# Editing a minibinder against a Staphylococcus aureus FeoA family protein

The surface this binder covers on its target, a FeoA family protein from Staphylococcus aureus, spans several strands, their connecting loops and part of a helix. It mixes hydrophobic side chains with polar and charged ones. The 91-residue minibinder meets it with its third strand and second helix.

Target sequence: HGGVIPRNNEYKEKYITTILNYEPGDIVTIKRVRDNTDLLIYLSSKDISIGNEVEILSKDEMNKVIIINRNDYVIIVSYENAINMFAEK

Starting binder: MRPRRRARPFTFDEALAKLERVAEEVGVDGPAAVHIRLEAEGIVVEADLPADRERLPRILGLLREAVEILLRRRGRPTDVRARLEVTVYEN

Here is the predicted structure of the unmutated complex.
């Protein structure tokens, strides 16, 4: 994953796995939040930052939301925001 | 100006009924937003959502499910009382 690669677009592609690509029960570390000031402010207000681990509790395709948990603090994130939240196991 | 939060204990069924009424009050076709904070047994669930009459009951079910998953992990009953705080952001 984190190897040095001379092509910049290949570095970007290694960080394209969003929290939506994981399954309920997965614990993932937030690695990147794509340039979205409102999302950064929102996550900060929930005490979630890059480097934090979160658990994927569930995903709901009907309402287009993903539910994540950090230490019994649970938030519901829209798919619109979740596609900007990149994470690794 | 933001509406005041309401904080008192509810069952999940009572919380669902309350949020359905909030959705009705803000006009289901409007671009209003709702912030929901549900707290039960030290578990906190928050959601920031458009006010949407069709989606709010499903979202409330997801909030309940999240609390129930975490309570079951502790070997605890799931018919707990909850505190609900609702903030409506109007146009």
């Amino acid at each position: 994953h984190g190897g040095v690669i001379p092509r910049n677009n290949e570095y970007k592609e290694k960080y394209i796995t969003t929290i939506l690509n994981y399954e309920p029960g997965d614990i993932v570390t937030i690695k990147r939040v794509r340039d979205n000031t409102d999302l950064l402010i929102y996550l900060s207000s929930k005490d979630i930052s890059i480097g934090n681990e979160v658990e994927i509790l569930s995903k709901d395709e009907m309402n287009k939301v993903i539910i994540i948990n950090r230490n019994d603090y649970v938030i519901i994130v829209s798919y619109e925001n979740a596609i900007n939240m990149f994470a690794e196991k | 100006m933001r509406p005041r939060r309401r904080a008192r204990p509810f069952t999940f069924d009572e919380a669902l009924a309350k949020l359905e009424r909030v959705a009705e009050e803000v006009g289901v076709d409007g671009p209003a937003a709702v912030h929901i904070r549900l707290e039960a047994e030290g578990i906190v669930v928050e959601a920031d959502l458009p006010a949407d009459r069709e989606r709010l009951p499903r979202i409330l079910g997801l909030l309940r499910e999240a609390v129930e998953i975490l309570l079951r992990r502790r070997g605890r009953p799931t018919d707990v009382r909850a505190r609900l705080e609702v903030t409506v952001y109007e146009n």

All structures and binding effects here are computed predictions, not measurements. Each trial edits the best design so far, called the parent.

## Trial 1: R73H

Q: Binder Arg73, on the second helix, forms a salt bridge with target Glu55. Does R73H improve the fit?

A: No, predicted binding is far worse, and no reliable pose emerges. Histidine is shorter and mostly neutral, so it probably cannot maintain the bridge.

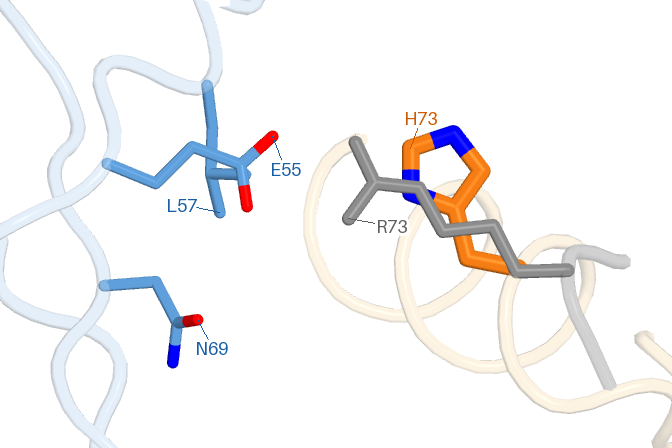
R73H near target Glu55, Leu57 and Asn69, with the old side chain gray, the new one orange and target residues blue. These views use one predicted model apiece and draw its polar contacts as dashes; the text follows the consensus of the predictions, so the two can differ.

## Trial 2: R73Y

Q: Which way does affinity move when R73Y puts tyrosine in place of that partner of target Glu55?

A: Sharply downward, in the prediction. The binder has no dependable placement, plausibly because an uncharged ring cannot replace arginine's attraction to glutamate.

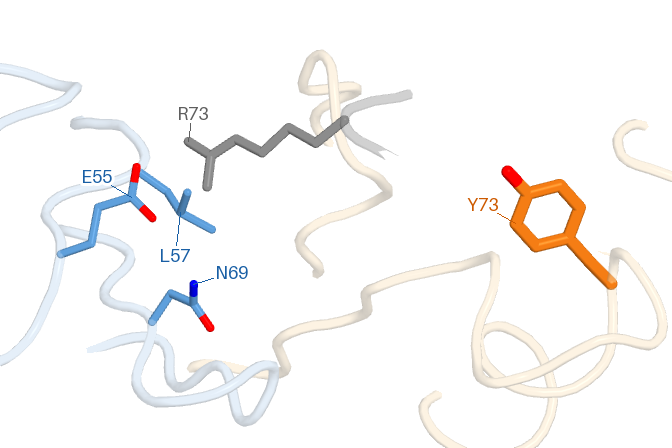
R73Y, overlaid on the parent's pose, near target Glu55, Leu57 and Asn69.

## Trial 3: I43H/L62R/L70H

Q: Binder Ile43, on the third strand, touches target Asp72. On the helix, Leu62 meets target Asp60 and Ile67, and Leu70 meets target Asn69. Does I43H/L62R/L70H change the binder's hold?

A: Yes, it is predicted to lose much of its hold, and its position becomes uncertain. Replacing three hydrophobic side chains with polar ones probably disrupts packing, though no single edit can be blamed.

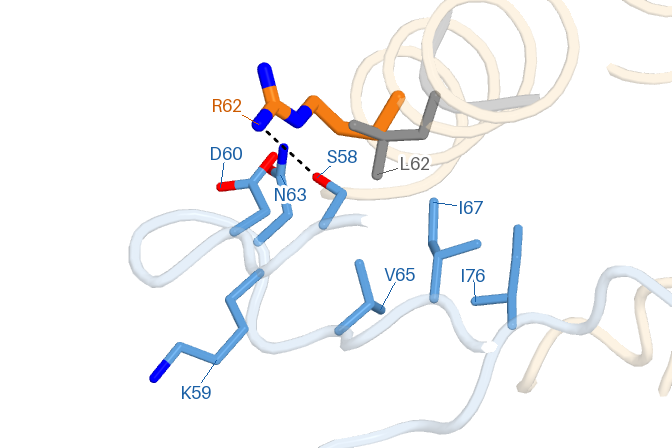
L62R amid target residues including Asp60, Val65 and Ile67.

## Trial 4: E46A

Q: Binder Glu46, on the third strand, lies against target Lys46 and Tyr73, forming a salt bridge and a hydrogen bond respectively. Its backbone pairs with target Val74 and Ile76. Does E46A tend to improve or spoil binding?

A: It spoils predicted binding badly, leaving no trustworthy pose. Alanine can still make backbone bonds, so the lost side-chain contacts probably help seat this parent's strand.

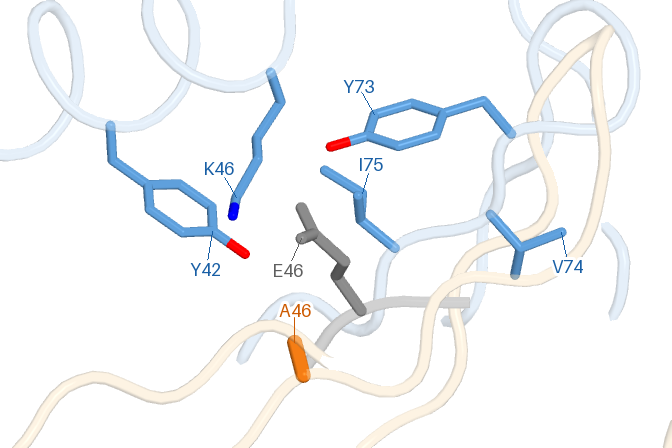
E46A, overlaid on the parent's pose, near target Lys46 and Tyr73.

## Trial 5: R73K

Q: Will R73K, replacing the arginine paired with target Glu55, let the binder engage more strongly?

A: No, it is expected to engage less strongly. Lysine keeps the bridge, and binder Arg74 gains a hydrogen bond to the backbone of target Asn71. However, binder Ile43 loses target Asp72, and binder Glu46 loses target Tyr73. Arginine's reach and shape may matter alongside its charge.

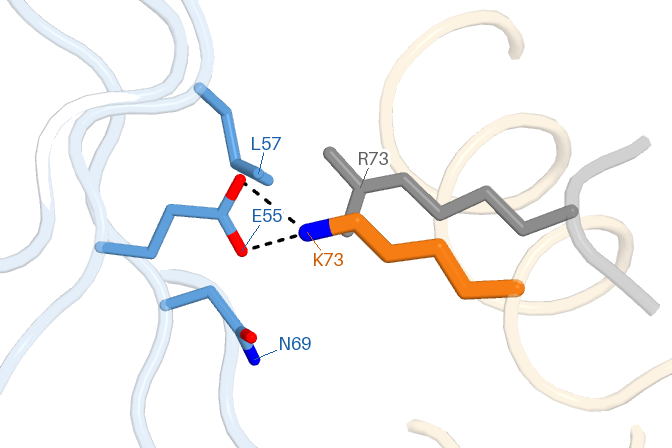
R73K beside target Glu55, Leu57 and Asn69.

## Trial 6: E46K

Q: E46K reverses the charge of the binder glutamate that contacts target Lys46 and Tyr73. Does complementarity improve?

A: No, modelled binding worsens greatly, with no clear docking arrangement. This parent appears to rely on glutamate contacts that lysine does not reproduce.

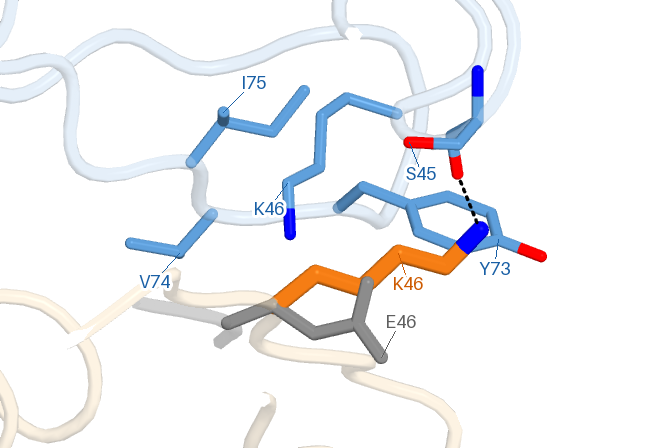
E46K near target Ser45, Lys46 and Tyr73.

## Trial 7: R55W/A66V/R73K

Q: On the binder's helix, Arg55 hydrogen-bonds to the backbone of target Asn63, Ala66 grazes target Leu57, Ile67 and Val74, and Arg73 pairs with target Glu55. Where does R55W/A66V/R73K take affinity?

A: Downward, as computed. Val66 nestles against target Ile67 and Val74, and Lys73 keeps its bridge, but Trp55 only brushes target Asn63. The added packing apparently fails to offset the other edits, of which R73K is already unfavorable alone.

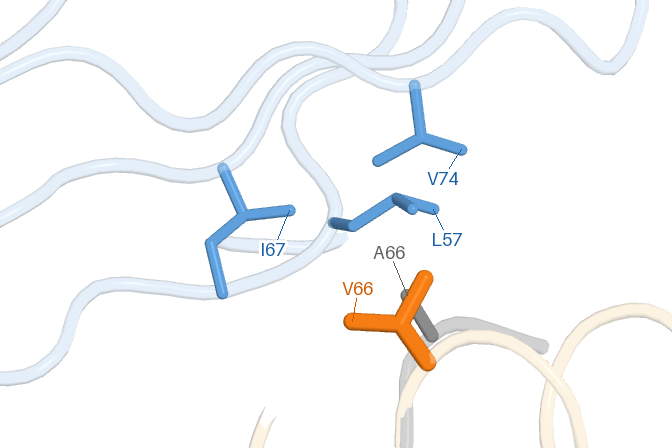
A66V facing target Leu57, Ile67 and Val74.

## Trial 8: I43D/V45A/A66V

Q: Binder Ile43 rests on target Asp72 and binder Val45 on target Val74, while binder Ala66 skims the nearby hydrophobic patch. Does the I43D/V45A/A66V variant hold on differently?

A: Yes, its predicted hold is far weaker, and no pose is convincing. Aspartate may repel target Asp72 and alanine may leave a gap at target Val74, but these effects are not separated.

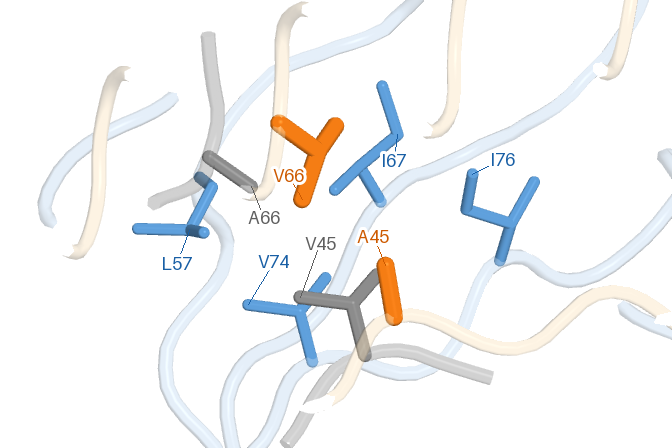
A66V and V45A with target Leu57, Ile67, Val74 and Ile76.

## Trial 9: E46Q

Q: E46Q keeps the shape of the binder side chain touching target Lys46 and Tyr73 but removes its charge. Does that help or harm binding?

A: It harms predicted binding severely. Gln46 makes only a hydrogen bond to target Lys46, and the pose shifts. Binder Ile43 loses target Asp72, and binder Asp48 loses its hydrogen bond to target Tyr42. Glutamate's combined contacts seem to keep this parent aligned.

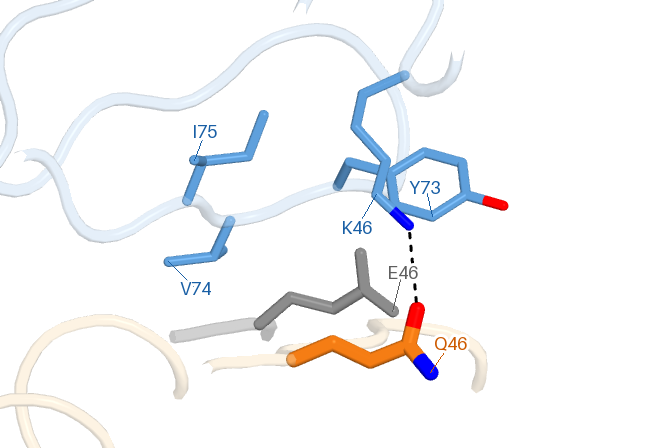
E46Q near target Lys46, Tyr73 and Val74.

## Trial 10: I43T/E46K/L62P

Q: Binder Ile43 contacts target Asp72, binder Glu46 target Lys46 and Tyr73, and binder Leu62 target Asp60 and Ile67. Will I43T/E46K/L62P strengthen engagement?

A: No, computed engagement is much weaker, and the binder cannot be placed reliably. E46K alone already causes a large loss, and proline may also distort the helix.

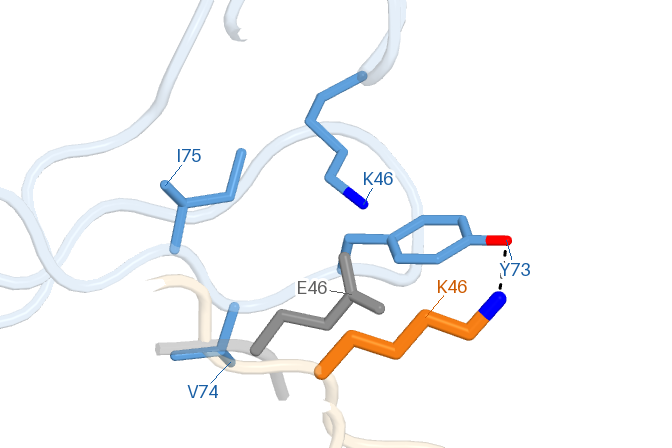
E46K beside target Lys46, Tyr73, Val74 and Ile75.

## Trial 11: R74E

Q: Binder Arg74, on the helix, forms a salt bridge with target Asp72. Does R74E make the surfaces a better match?

A: No, predicted binding worsens. Glu74 finds no lasting partner and binder Ile43 loses target Asp72, although binder Ala66 settles against target Val74. Exchanging an attractive pair for like charges is the likely cost.

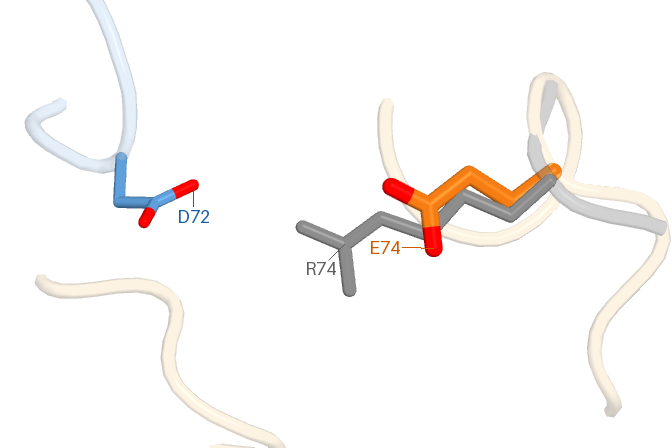
R74E with target Asp72.

## Trial 12: R37D

Q: Binder Arg37, on the second strand, makes only glancing contact with target Tyr73. Which way does R37D move affinity?

A: Steeply downward, by prediction. Asp37 has no persistent target contact, and binder Asp48 loses its hydrogen bond to target Tyr42. These small changes do not explain so large a drop.

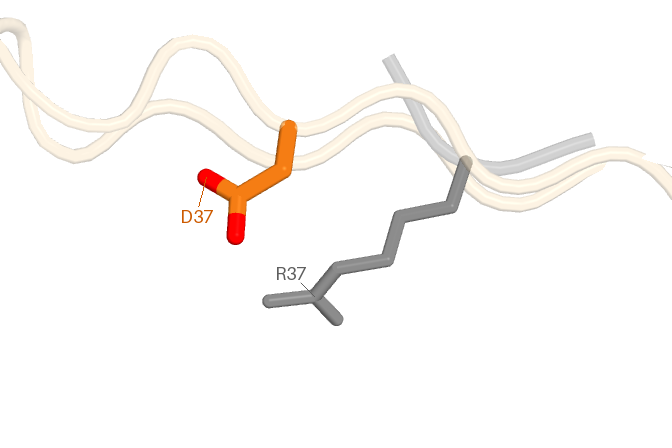
R37D, with the parent overlaid on the new pose and no target residue close enough to draw.

## Trial 13: L49V/L63A/D79N

Q: On the binder's helix, Leu63 presses against target Ile76. Binder Leu49, on the third strand, and Asp79, in a loop, have no regular target contact. Does L49V/L63A/D79N alter the hold?

A: Yes, it is predicted to hold on better, and this variant becomes the parent. Ala63 hardly reaches target Ile76, but binder Val45 now contacts that residue. A smaller helix side chain may let the strand sit closer, although none of the three edits is tested alone.

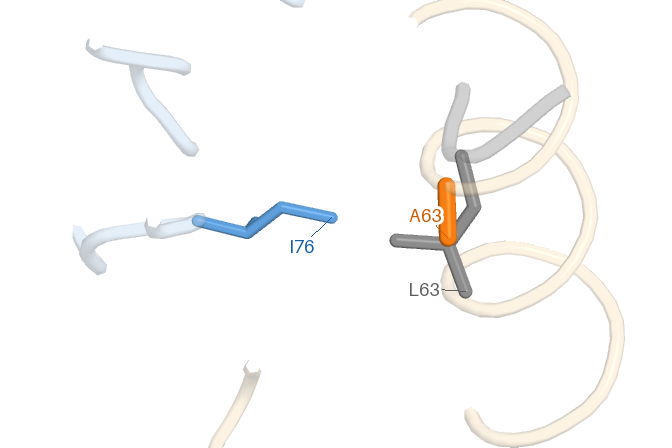
L63A beside target Ile76.

## Trial 14: A63S/L70A/R73A

Q: Binder Ala63 grazes target Ile76, binder Leu70 rests on target Asn69, and binder Arg73 pairs with target Glu55. Does A63S/L70A/R73A improve or spoil binding?

A: It spoils modelled binding badly, with no credible pose. Losing the salt bridge and neighbouring packing together probably loosens the helix, though each edit's share is unknown.

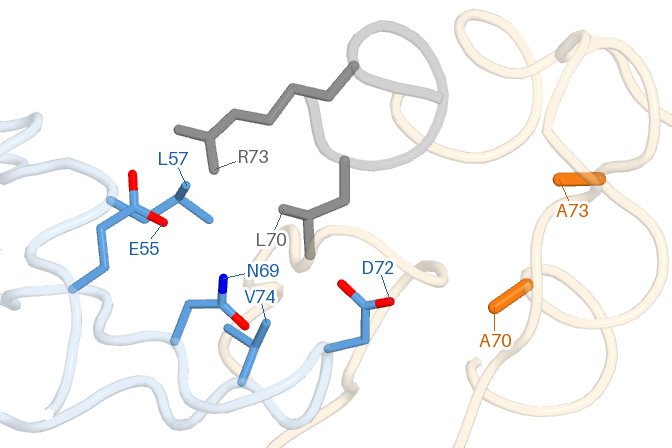
L70A and R73A, overlaid on the parent's pose, near target Glu55, Leu57 and Asn69.

## Trial 15: A15P

Q: Binder Ala15, on the first strand, has no sustained contact with the target. Will A15P let the binder engage more strongly?

A: Yes, more strongly in the prediction, and the edit is carried into the parent. Pro15 also lacks a target partner, and binder Glu46 no longer leans on target Tyr73. The contacts do not explain the gain; proline might act by restricting the binder's backbone.

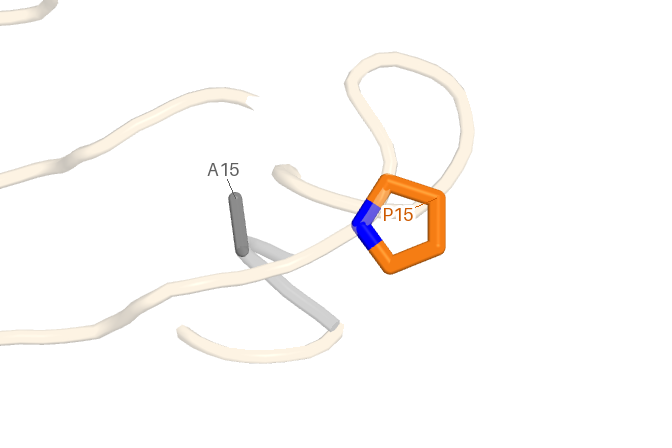
A15P, with the earlier binder overlaid on the new pose and no target residue near enough to draw.

## Trial 16: D48M

Q: In this parent, binder Asp48 on the third strand only brushes target Ile76. Does D48M improve complementarity?

A: No, predicted binding is about unchanged, and the parent stays. Met48 lies against target Tyr42, and binder Leu62 regains target Ile67. Methionine suits an aromatic neighbour, but the extra contact apparently adds little.

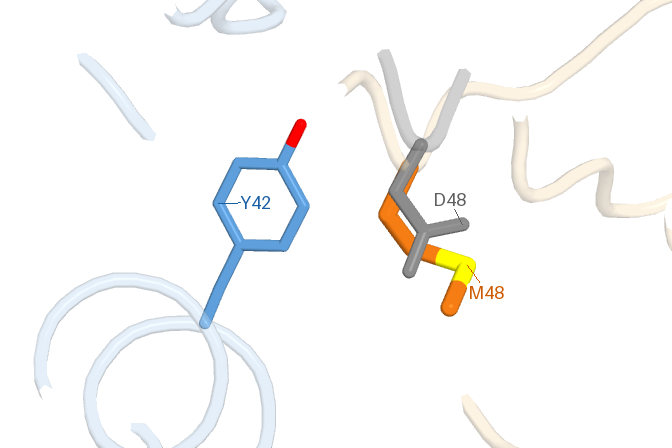
D48M with target Tyr42.

## Trial 17: E46R

Q: Binder Glu46 still forms a salt bridge with target Lys46 and backbone bonds with target Val74 and Ile76. Where does affinity go with E46R?

A: Predicted affinity stays roughly put, and the edit is not kept. Arg46 loses the bridge but retains the backbone bonds, so negative charge is not essential here. The contrast with earlier edits at this position may reflect arginine itself or the changed parent, whose glutamate has already let go of target Tyr73.

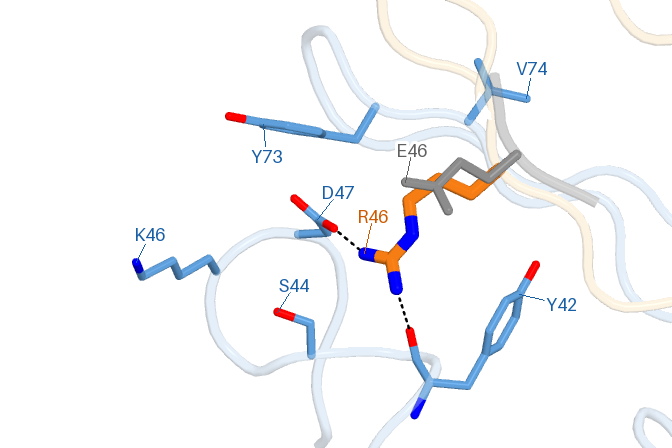
E46R among target residues including Lys46, Asp47 and Tyr73.

## Trial 18: L62Y

Q: Binder Leu62 sits against target Asp60. If we swap in L62Y, does the binder hold on differently?

A: Yes, its computed hold weakens. Tyr62 hydrogen-bonds to target Asp60 and Asn63 and contacts target Val65, Ile67 and Ile76, while binder Arg58 loses target Met62. The bulky ring may win its contacts at the expense of the helix's overall fit.

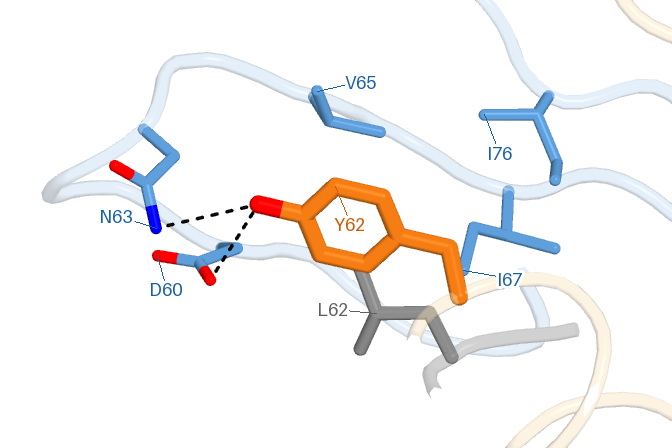
L62Y with target Asp60, Asn63, Val65, Ile67 and Ile76.

## Trial 19: V44I/L62Y/R73W

Q: Binder Val44 pairs its backbone with target Asp72 and Val74 and touches target Tyr73. Binder Leu62 meets target Asp60, and binder Arg73 bridges to target Glu55. Does V44I/L62Y/R73W help or hurt?

A: It hurts predicted binding greatly, leaving the pose unresolved. L62Y is unfavorable alone and tryptophan cannot form the salt bridge, which together may account for the loss. The effect of V44I is unknown.

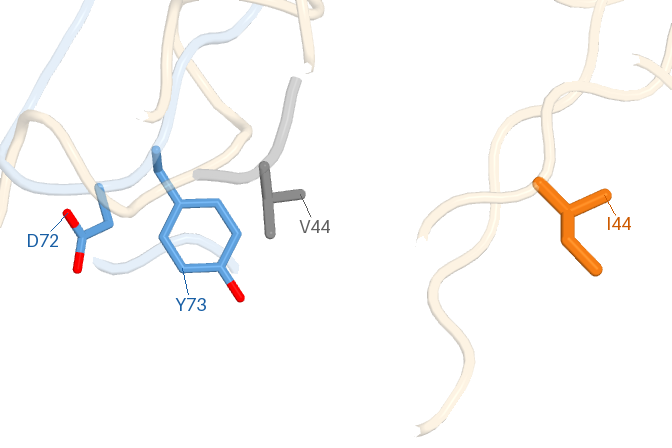
V44I, overlaid on the parent's pose, beside target Asp72 and Tyr73.

## The design with A15P/L49V/L63A/D79N

The best design comes from trial 15 and includes the edits of trial 13. It is predicted to bind far better than the start, with a confidently modelled interface.

Final binder: MRPRRRARPFTFDEPLAKLERVAEEVGVDGPAAVHIRLEAEGIVVEADVPADRERLPRILGLAREAVEILLRRRGRPTNVRARLEVTVYEN

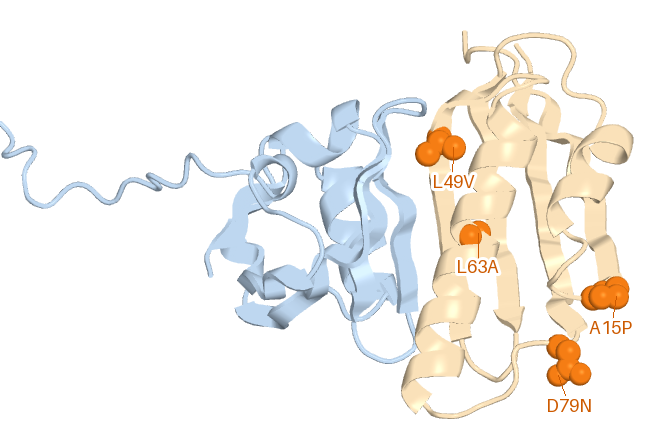
The final complex, with the target pale blue, the binder pale orange and the A15P/L49V/L63A/D79N side chains as orange spheres.

## What this target wants from a binder

The predictions favor a binder strand whose positions 44 and 46 pair with the backbone of target Asp72, Val74 and Ile76. Compact hydrophobic side chains complete this contact: binder Val44, Val45 and Ala47 cover target Tyr73, Val74 and Ile76. Glutamate is the best-supported choice at binder position 46, opposite target Lys46, although the final design tolerates arginine.

On the helix, they favor arginines at 73 and 74, facing target Glu55 and Asp72. Binder Leu62, Ala66 and Leu70 supply nonpolar contact with target Asp60, Val74 and Asn69, while binder Arg58 and Ile59 cover the target's Met62–Asn63 loop. They also favor Pro15 and Arg37 in the binder, and Ala63 together with Val49 and Asn79, though these make little or no direct contact.

The predictions argue against replacing binder Arg73, even with lysine, and against acids at binder positions 37 or 74 and tyrosine at 62. Alanine, glutamine and lysine at 46 all fare poorly in the starting design. Added contacts alone do not ensure better predicted binding.